# Editing an antibody Fv against a Mor transcription activator domain-containing protein

A glutamate stands out on the target, a Mor transcription activator domain-containing protein: it sits near the end of a helix, beside a tyrosine, and forms a salt bridge with the starting antibody. All structures and binding effects described here are predicted rather than measured.

Target: MNAYELLILNRNILQVMDGVSLDVGDVKYIPVYQDYVRLSQEGHKKTYIMQYLSDEYNIAERTIYRIIDKFSTTVNI

Starting design: VH: QVQLVQSGAELKKPGSSVKVSCKASGYIFTFMIMNWVKQAPGQGLEWIGRIAPSLDNIHYNQDFKDKATLTVDKSTNTAYMELSSLRSEDTAVYYCAREEAMRFADWGQGTLVTVSS VL: DIQMTQSPSTLSASVGDRVTITCKASENIERSLSWYQQKPGKAPKLLIYGASYLQTGVPSRFSGSGSGTDFTLTISSLQPDDFATYYCGQGLRGKSTFGQGTKVEVK

This is the structural model for those sequences.
């Protein structure tokens, strides 16, 4: 399988990802989102969680808010 | 099934270094965080640090920042911990532990590092 | 740093006893607390996370409670397999810390 065939095989998923501005590179933020979900379940306030994740991962808070908002968006496949 | 298989026991002289490996399987290595924990003989658990392979993001316990160096090899799904300038107080069992959402759900079998003259 | 203080350090018990172990955090950690079991020569095993959620495969005789700074691990009816050392742990503020451990041993 070459790269063209990989794109064609996954074209429906890629179109969904494009529709919510989800890049393939966003997979690196999976740990960030998992921590967000867990900290929320464990009773921490959103503002605390965003500050925690910013400090933990050395990512600006506004970027953390953007990641969490993007990953929380409902998609249909 | 998640498995963390660590390298074998090491017998080292003071002043040398050691590199402990932790080979992961059963999950996507770059989606999770790897932690390292020290347990000296008869003692409790002491966190050394963590590495997020996807972000090249490393946090060290301040007590270990001049002792331990954490790395990963994403192509072999292997985490490494190198201990430098070994002394007798570095004698311990060292564990790798996979973090999922801030909990250490899976642990390696441990690697005994013995430092003696 | 968030310090975790367990009590008691050692506990003697018999099979069938109700065992209670406490853990105190030096500051409010909400429910971000885990409990681990360790037997001699073995790696720690996660029992409880989020103060009260039972990890998959852990017997229902184990339970956890608490929020804020005060947490409890309870074994409702101690079994022979439960003689071990127990640790609480947390990972907030970029540093994981553990309690000093509680050894549960045969009376």
């Amino acid at each position: 399988m070459n790269a063209y065939e990989l794109l064609i095989l996954n074209r429906n998923i890629l179109q969904v990802m494009d529709g919510v501005s989800l890049d393939v590179g966003d997979v690196k933020y999976i740990p960030v989102y998992q921590d967000y979900v867990r900290l929320s379940q464990e009773g921490h306030k959103k503002t605390y969680i965003m500050q925690y994740l910013s400090d933990e991962y050395n990512i600006a808070e506004r970027t953390i808010y953007r990641i969490i908002d993007k990953f929380s968006t409902t998609v249909n496949i | 099934q998640v498995q963390l298989v660590q390298s074998g026991a090491e017998l080292k002289k003071p002043g040398s270094s050691v590199k402990v490996s932790c080979k992961a399987s059963g999950y996507i290595f770059t989606f999770m965080i790897m932690n390292w924990v020290k347990q000296a003989p008869g003692q409790g658990l002491e966190w050394i640090g963590r590495i997020a392979p996807s972000l090249d993001n490393i946090h060290y316990n301040q007590d270990f920042k001049d002792k331990a160096t954490l790395t990963v090899d994403k192509s072999t799904n292997t985490a490494y911990m190198e201990l430098s300038s070994l002394r007798s107080e570095d004698t311990a069992v060292y564990y790798c532990a996979r973090e999922e959402a801030m909990r250490f759900a899976d642990w390696g079998q441990g690697t005994l590092v013995t430092v003696s003259s | 740093d968030i310090q975790m203080t367990q009590s008691p350090s050692t506990l003697s018990a018999s099979v069938g006893d109700r065992v209670t172990i406490t853990c105190k955090a030096s500051e409010n950690i909400e429910r971000s607390l885990s409990w681990y079991q360790q037997k001699p020569g073995k790696a720690p095993k996660l029992l409880i996370y989020g103060a009260s959620y039972l990890q998959t495969g852990v017997p229902s005789r184990f339970s956890g409670s608490g929020s804020g700074t005060d947490f409890t691990l309870t074994i409702s009816s101690l079994q022979p397999d439960d003689f071990a050392t127990y640790y609480c742990g947390q990972g907030l503020r970029g540093k994981s810390t553990f309690g000093q451990g509680t050894k549960v041993e045969v009376k």

Numbering runs sequentially along each chain, and residues marked heavy or light are the binder's. The glutamate is target E56, and its partner is heavy R50. Each variant is built on and compared with the best design so far, the working design.

## Heavy S to H at position 54

Heavy S54, in CDR-H2, rests against target K28 and hydrogen-bonds to its backbone. With histidine there, the binder is predicted to bind about as before.

The ring touches target K28 and P31 but loses the hydrogen bond, while heavy E100 gains a salt bridge with target R38. The gains and loss may cancel, and serine stays.

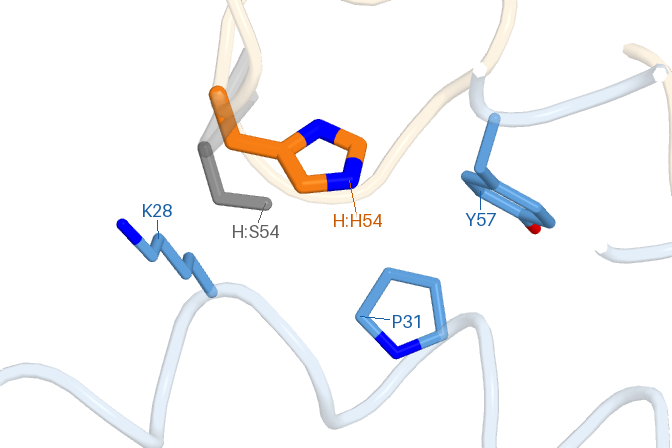
Heavy S to H at position 54, with the old side chain gray, the new one orange, and target K28, P31 and Y57 blue. Throughout, dashed lines are the polar contacts of just the one model drawn; the text goes by what most predictions agree on, which may be fewer bonds.

## Heavy A to V at position 52

Heavy A52, also in CDR-H2, only grazes target Y57. Once valine is introduced, the design becomes a far tighter binder in the model.

Valine packs against Y57, probably filling space that alanine leaves empty, and the bridge from heavy E100 to target R38 appears here too. This becomes the working design.

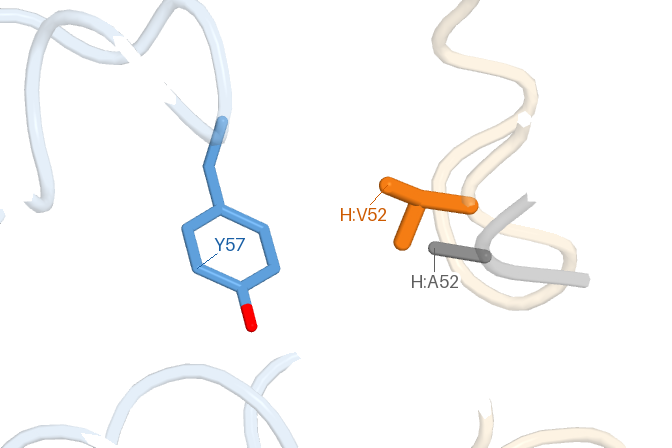
Heavy A to V at position 52, beside target Y57.

## Heavy Y to W at position 27

Heavy Y27, in CDR-H1, hydrogen-bonds to target Q34. The computed effect of tryptophan is strongly unfavorable.

The larger ring hardly meets Q34, presumably because it cannot put a polar group where tyrosine does. Tyrosine stays.

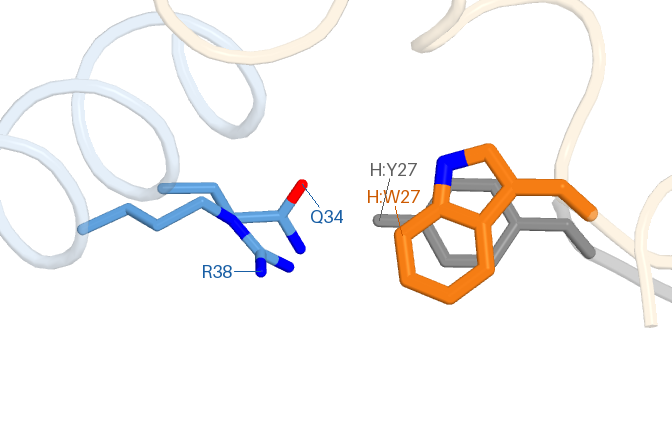
Heavy Y to W at position 27, near target Q34 and R38.

## Light Y to L at position 49

Light Y49, a framework residue, lies against target E42 in the working design. In this binder, leucine reduces predicted binding.

It meets target R38 instead, the binder shifts, and heavy N57 loses its hydrogen bond to the backbone of target Y57. The flat ring may help seat the Fv, and it is retained.

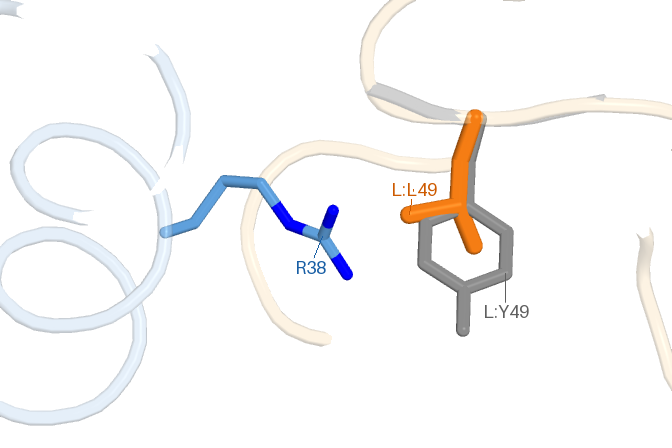
Light Y to L at position 49, near target R38, with the old binder overlaid on the new pose.

## Heavy R to V at position 50; light I to L at 29, Y to F at 49 and Y to G at 53

Heavy R50 pairs with target E56, and the backbone of light I29 hydrogen-bonds to target Y48. Light Y49 and Y53 lean on target E42, the latter also bonding to its backbone. When you put these edits in, predicted affinity falls sharply.

The model finds no reliable placement, and the set is dropped. Removing the arginine's charge is a plausible cause, but no edit is isolated.

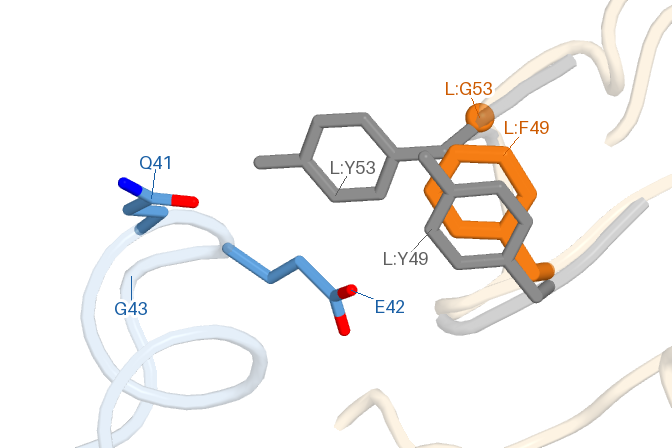
Light Y to G at position 53 and Y to F at 49, overlaid on the earlier pose beside target Q41, E42 and G43.

## Heavy A to M at position 101

Heavy A101, in CDR-H3, nestles against target R38 and L39, with a backbone hydrogen bond to target D35. Methionine here is expected to make binding much weaker.

No dependable pose emerges. The loop probably lies too close to the helix to admit a long side chain, so alanine stays.

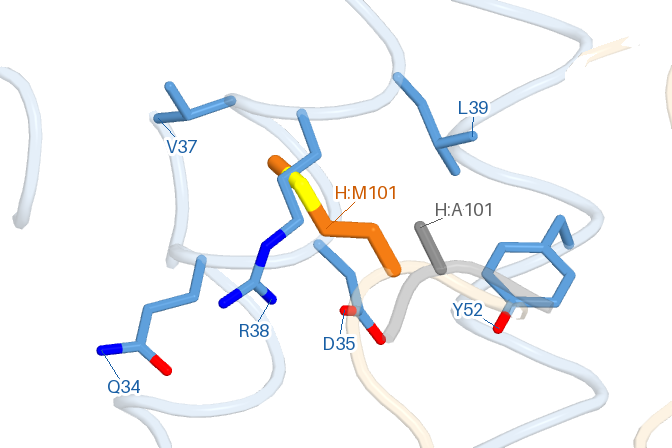
Heavy A to M at position 101, overlaid on the earlier pose among target Q34, D35, R38 and L39.

## Light S to N at position 32

Light S32, in CDR-L1, hydrogen-bonds to target Y48. Carrying asparagine, the binder is predicted to bind less readily.

Asparagine keeps that bond and adds packing, but the backbone of light I29 loses its own bond to target Y48. The extra bulk may nudge the loop, and serine remains.

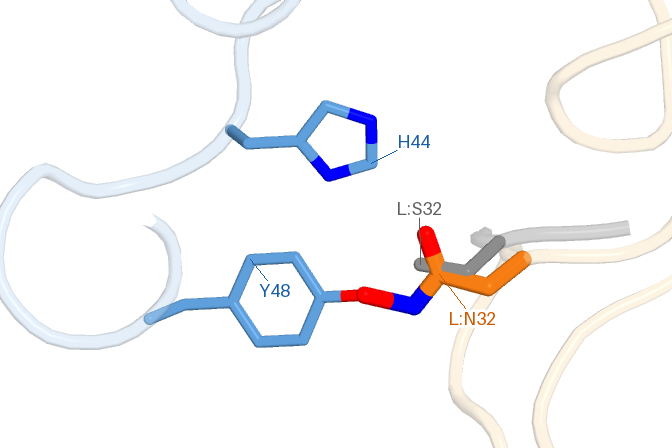
Light S to N at position 32, near target H44 and Y48.

## Heavy E to K at position 99

Heavy E99, in CDR-H3, hydrogen-bonds to target Y52 but sits near the like charge of target E56. Once lysine is introduced, the modelled complex becomes tighter.

Lysine packs against E56 and forms a salt bridge, so turning repulsion into attraction likely explains the gain. Heavy R50 trades its own bridge for a bond to that glutamate's backbone, and heavy M102 now reaches target Y48. The edit joins the working design.

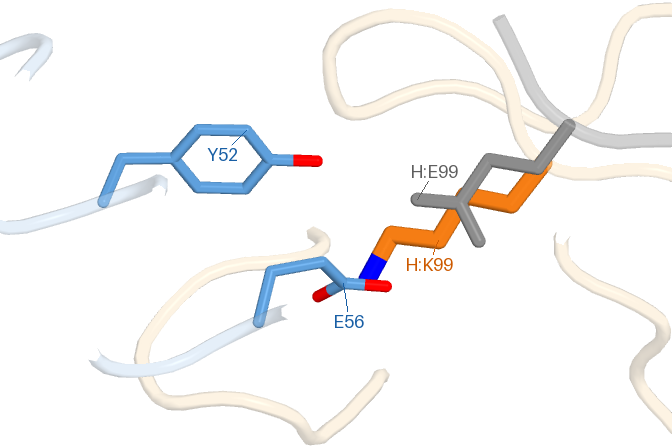
Heavy E to K at position 99, beside target Y52 and E56.

## Heavy Y to S at position 27, I to E at 33, R to Y at 50 and N to M at 57

Heavy Y27 bonds to target Q34, and heavy I33 covers target E56 and Y57, whose backbones bond to heavy R50 and N57 respectively. The combined edits are computed to be strongly unfavorable.

The variant cannot be placed with confidence and is set aside. Lost hydrogen bonds and a new acid beside target E56 could both contribute.

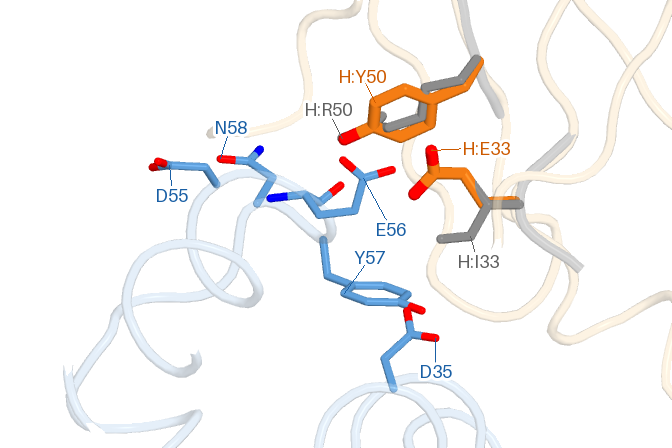
Heavy I to E at position 33 and R to Y at 50, overlaid on the earlier pose near target D35, D55, E56 and Y57.

## Light Y to N at position 53

Light Y53, in CDR-L2, touches target E42 and hydrogen-bonds to its backbone. In this binder, asparagine does not appreciably alter predicted binding.

It makes no lasting contact with the target, suggesting that the tyrosine contributes little. The working design is unchanged.

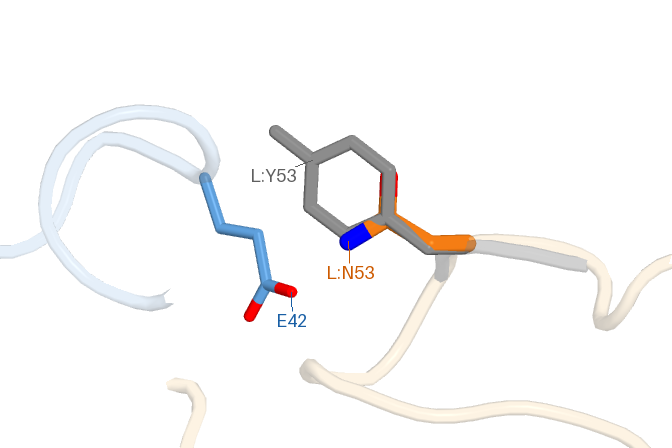
Light Y to N at position 53, near target E42.

## Light R to Y at position 31

Light R31, in CDR-L1, hydrogen-bonds to the backbone of target E42 and G43. When you put tyrosine there, predicted affinity falls.

Tyrosine merely brushes target H44, although heavy R50 regains its bridge to target E56. Arginine probably better suits the carbonyls exposed at a helix end, and it stays.

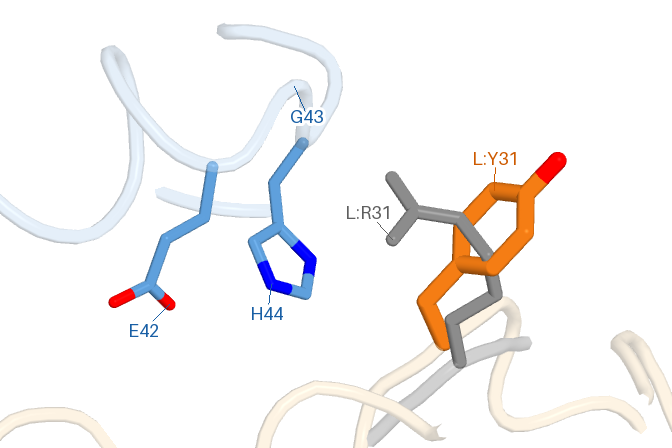
Light R to Y at position 31, near target E42, G43 and H44.

## Heavy I to T at position 33 and P to I at 53; light E to Y at 30 and L to V at 92

Heavy I33 lies on target E56 and Y57, heavy P53 has no consistent contact, and light E30 and L92 both touch target Y48. Together, these edits are expected to make binding tighter.

Light Y30 and V92 still meet target Y48, and heavy I53 remains unengaged. Heavy T33 only skims its former partners, perhaps making room for heavy R50, which now forms a salt bridge with target E56 and bonds to the backbone of target D55. No single edit can take the credit, and all four are carried forward.

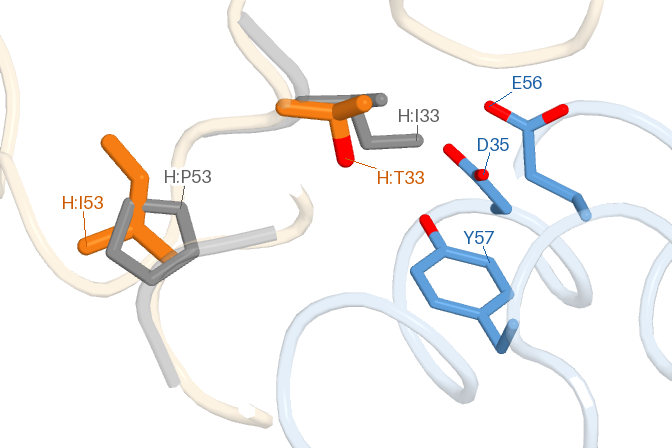
Heavy I to T at position 33 and P to I at 53, with target D35, E56 and Y57.

## Light S to E at position 32

Light S32 now both packs against and bonds to target Y48. With glutamate, the binder is predicted to engage the target less readily.

Glutamate touches target H44 and Y48, but its hydrogen bond goes to the histidine, and light I29 again loses its bond to the tyrosine. A larger residue seems to disturb this arrangement, so serine stays.

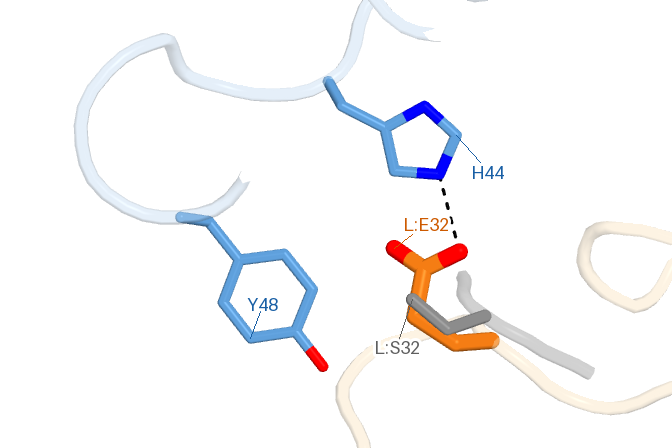
Light S to E at position 32, near target H44 and Y48.

## Light Y to F at position 49

Light Y49 still rests on target E42. Once phenylalanine is introduced, modelled binding is neither clearly tighter nor weaker.

The contact survives. Taken with the leucine result, this suggests that the ring matters more than the hydroxyl. The working design keeps tyrosine.

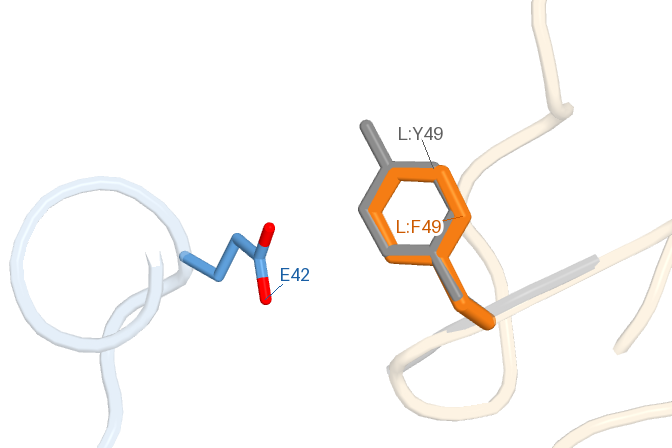
Light Y to F at position 49, beside target E42.

## Heavy A to M at position 101 in the updated design

Heavy A101 retains its contacts with target D35, R38 and L39. Methionine is computed to be strongly unfavorable here too.

This time the binder shifts: methionine meets target Q34, heavy Y27 loses its bond to that residue, and heavy K99 no longer packs against target E56. Crowding is again the likely cause, and alanine remains.

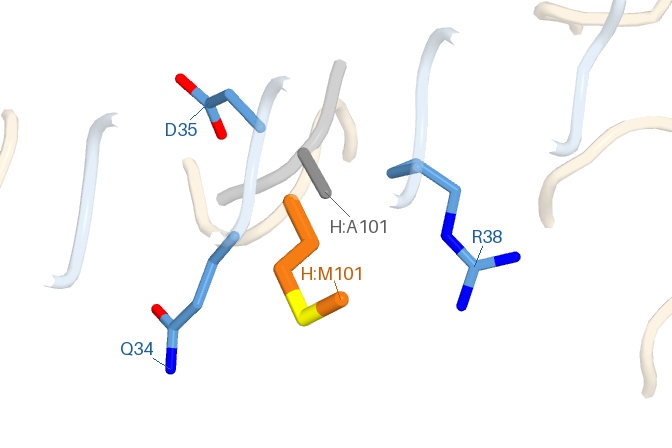
Heavy A to M at position 101, near target Q34, D35 and R38, with the old binder overlaid on the new pose.

## Heavy Y to H at position 27 and L to F at 55; light I to E at 29 and S to G at 32

Heavy Y27 bonds to target Q34, heavy L55 lies across target K28, Y29 and Y57, and light I29 and S32 bond to target Y48. In this binder, the combination reduces predicted binding.

Heavy F55 extends the packing to target V32 and I59, but the other edited positions lose their hydrogen bonds. Those losses may outweigh the added packing, though the effects cannot be separated. None is kept.

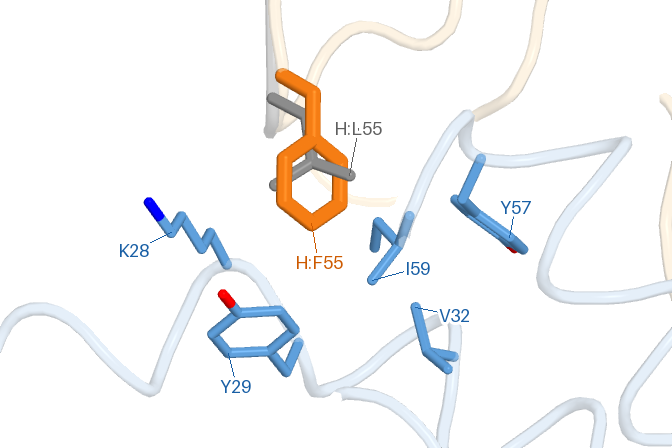
Heavy L to F at position 55, among target K28, Y29, V32, Y57 and I59.

## The final design and what the target wants

The best design carries heavy I to T at position 33, A to V at 52, P to I at 53 and E to K at 99, with light E to Y at 30 and L to V at 92. Its interface is confidently modelled, and it is predicted to bind far better than the start.

Final design: VH: QVQLVQSGAELKKPGSSVKVSCKASGYIFTFMTMNWVKQAPGQGLEWIGRIVISLDNIHYNQDFKDKATLTVDKSTNTAYMELSSLRSEDTAVYYCARKEAMRFADWGQGTLVTVSS VL: DIQMTQSPSTLSASVGDRVTITCKASENIYRSLSWYQQKPGKAPKLLIYGASYLQTGVPSRFSGSGSGTDFTLTISSLQPDDFATYYCGQGVRGKSTFGQGTKVEVK

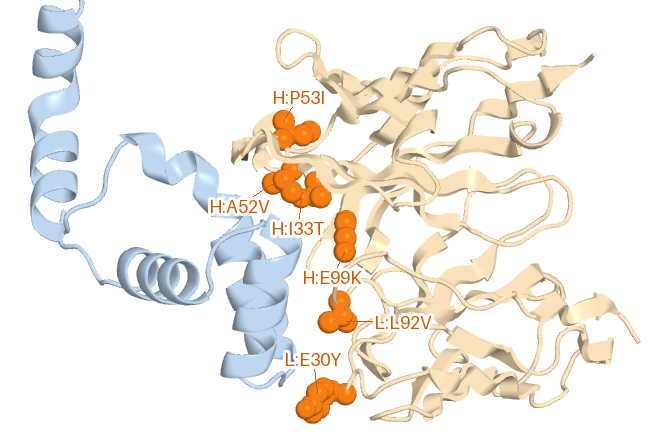
The final complex, with the target pale blue, the binder pale orange and side chains that differ from the start as orange spheres.

The predictions favor positive charge facing target E56, from heavy K99 and R50, and hydrophobic packing against target Y57, from heavy V52 and L55. CDR-H3 does best with a small residue at heavy 101, flanked by heavy E100 pairing with target R38 and heavy M102 lying against target L39, Y48 and Y52.

Around that core, they favor heavy Y27 bonding to target Q34, light R31 reaching the backbone of target E42 and G43, a small polar light S32 beside target Y48, and an aromatic ring at light 49. They argue against an acid facing target E56, extra bulk at heavy 101 or light 32, and giving up the hydrogen bonds of heavy Y27 or light R31.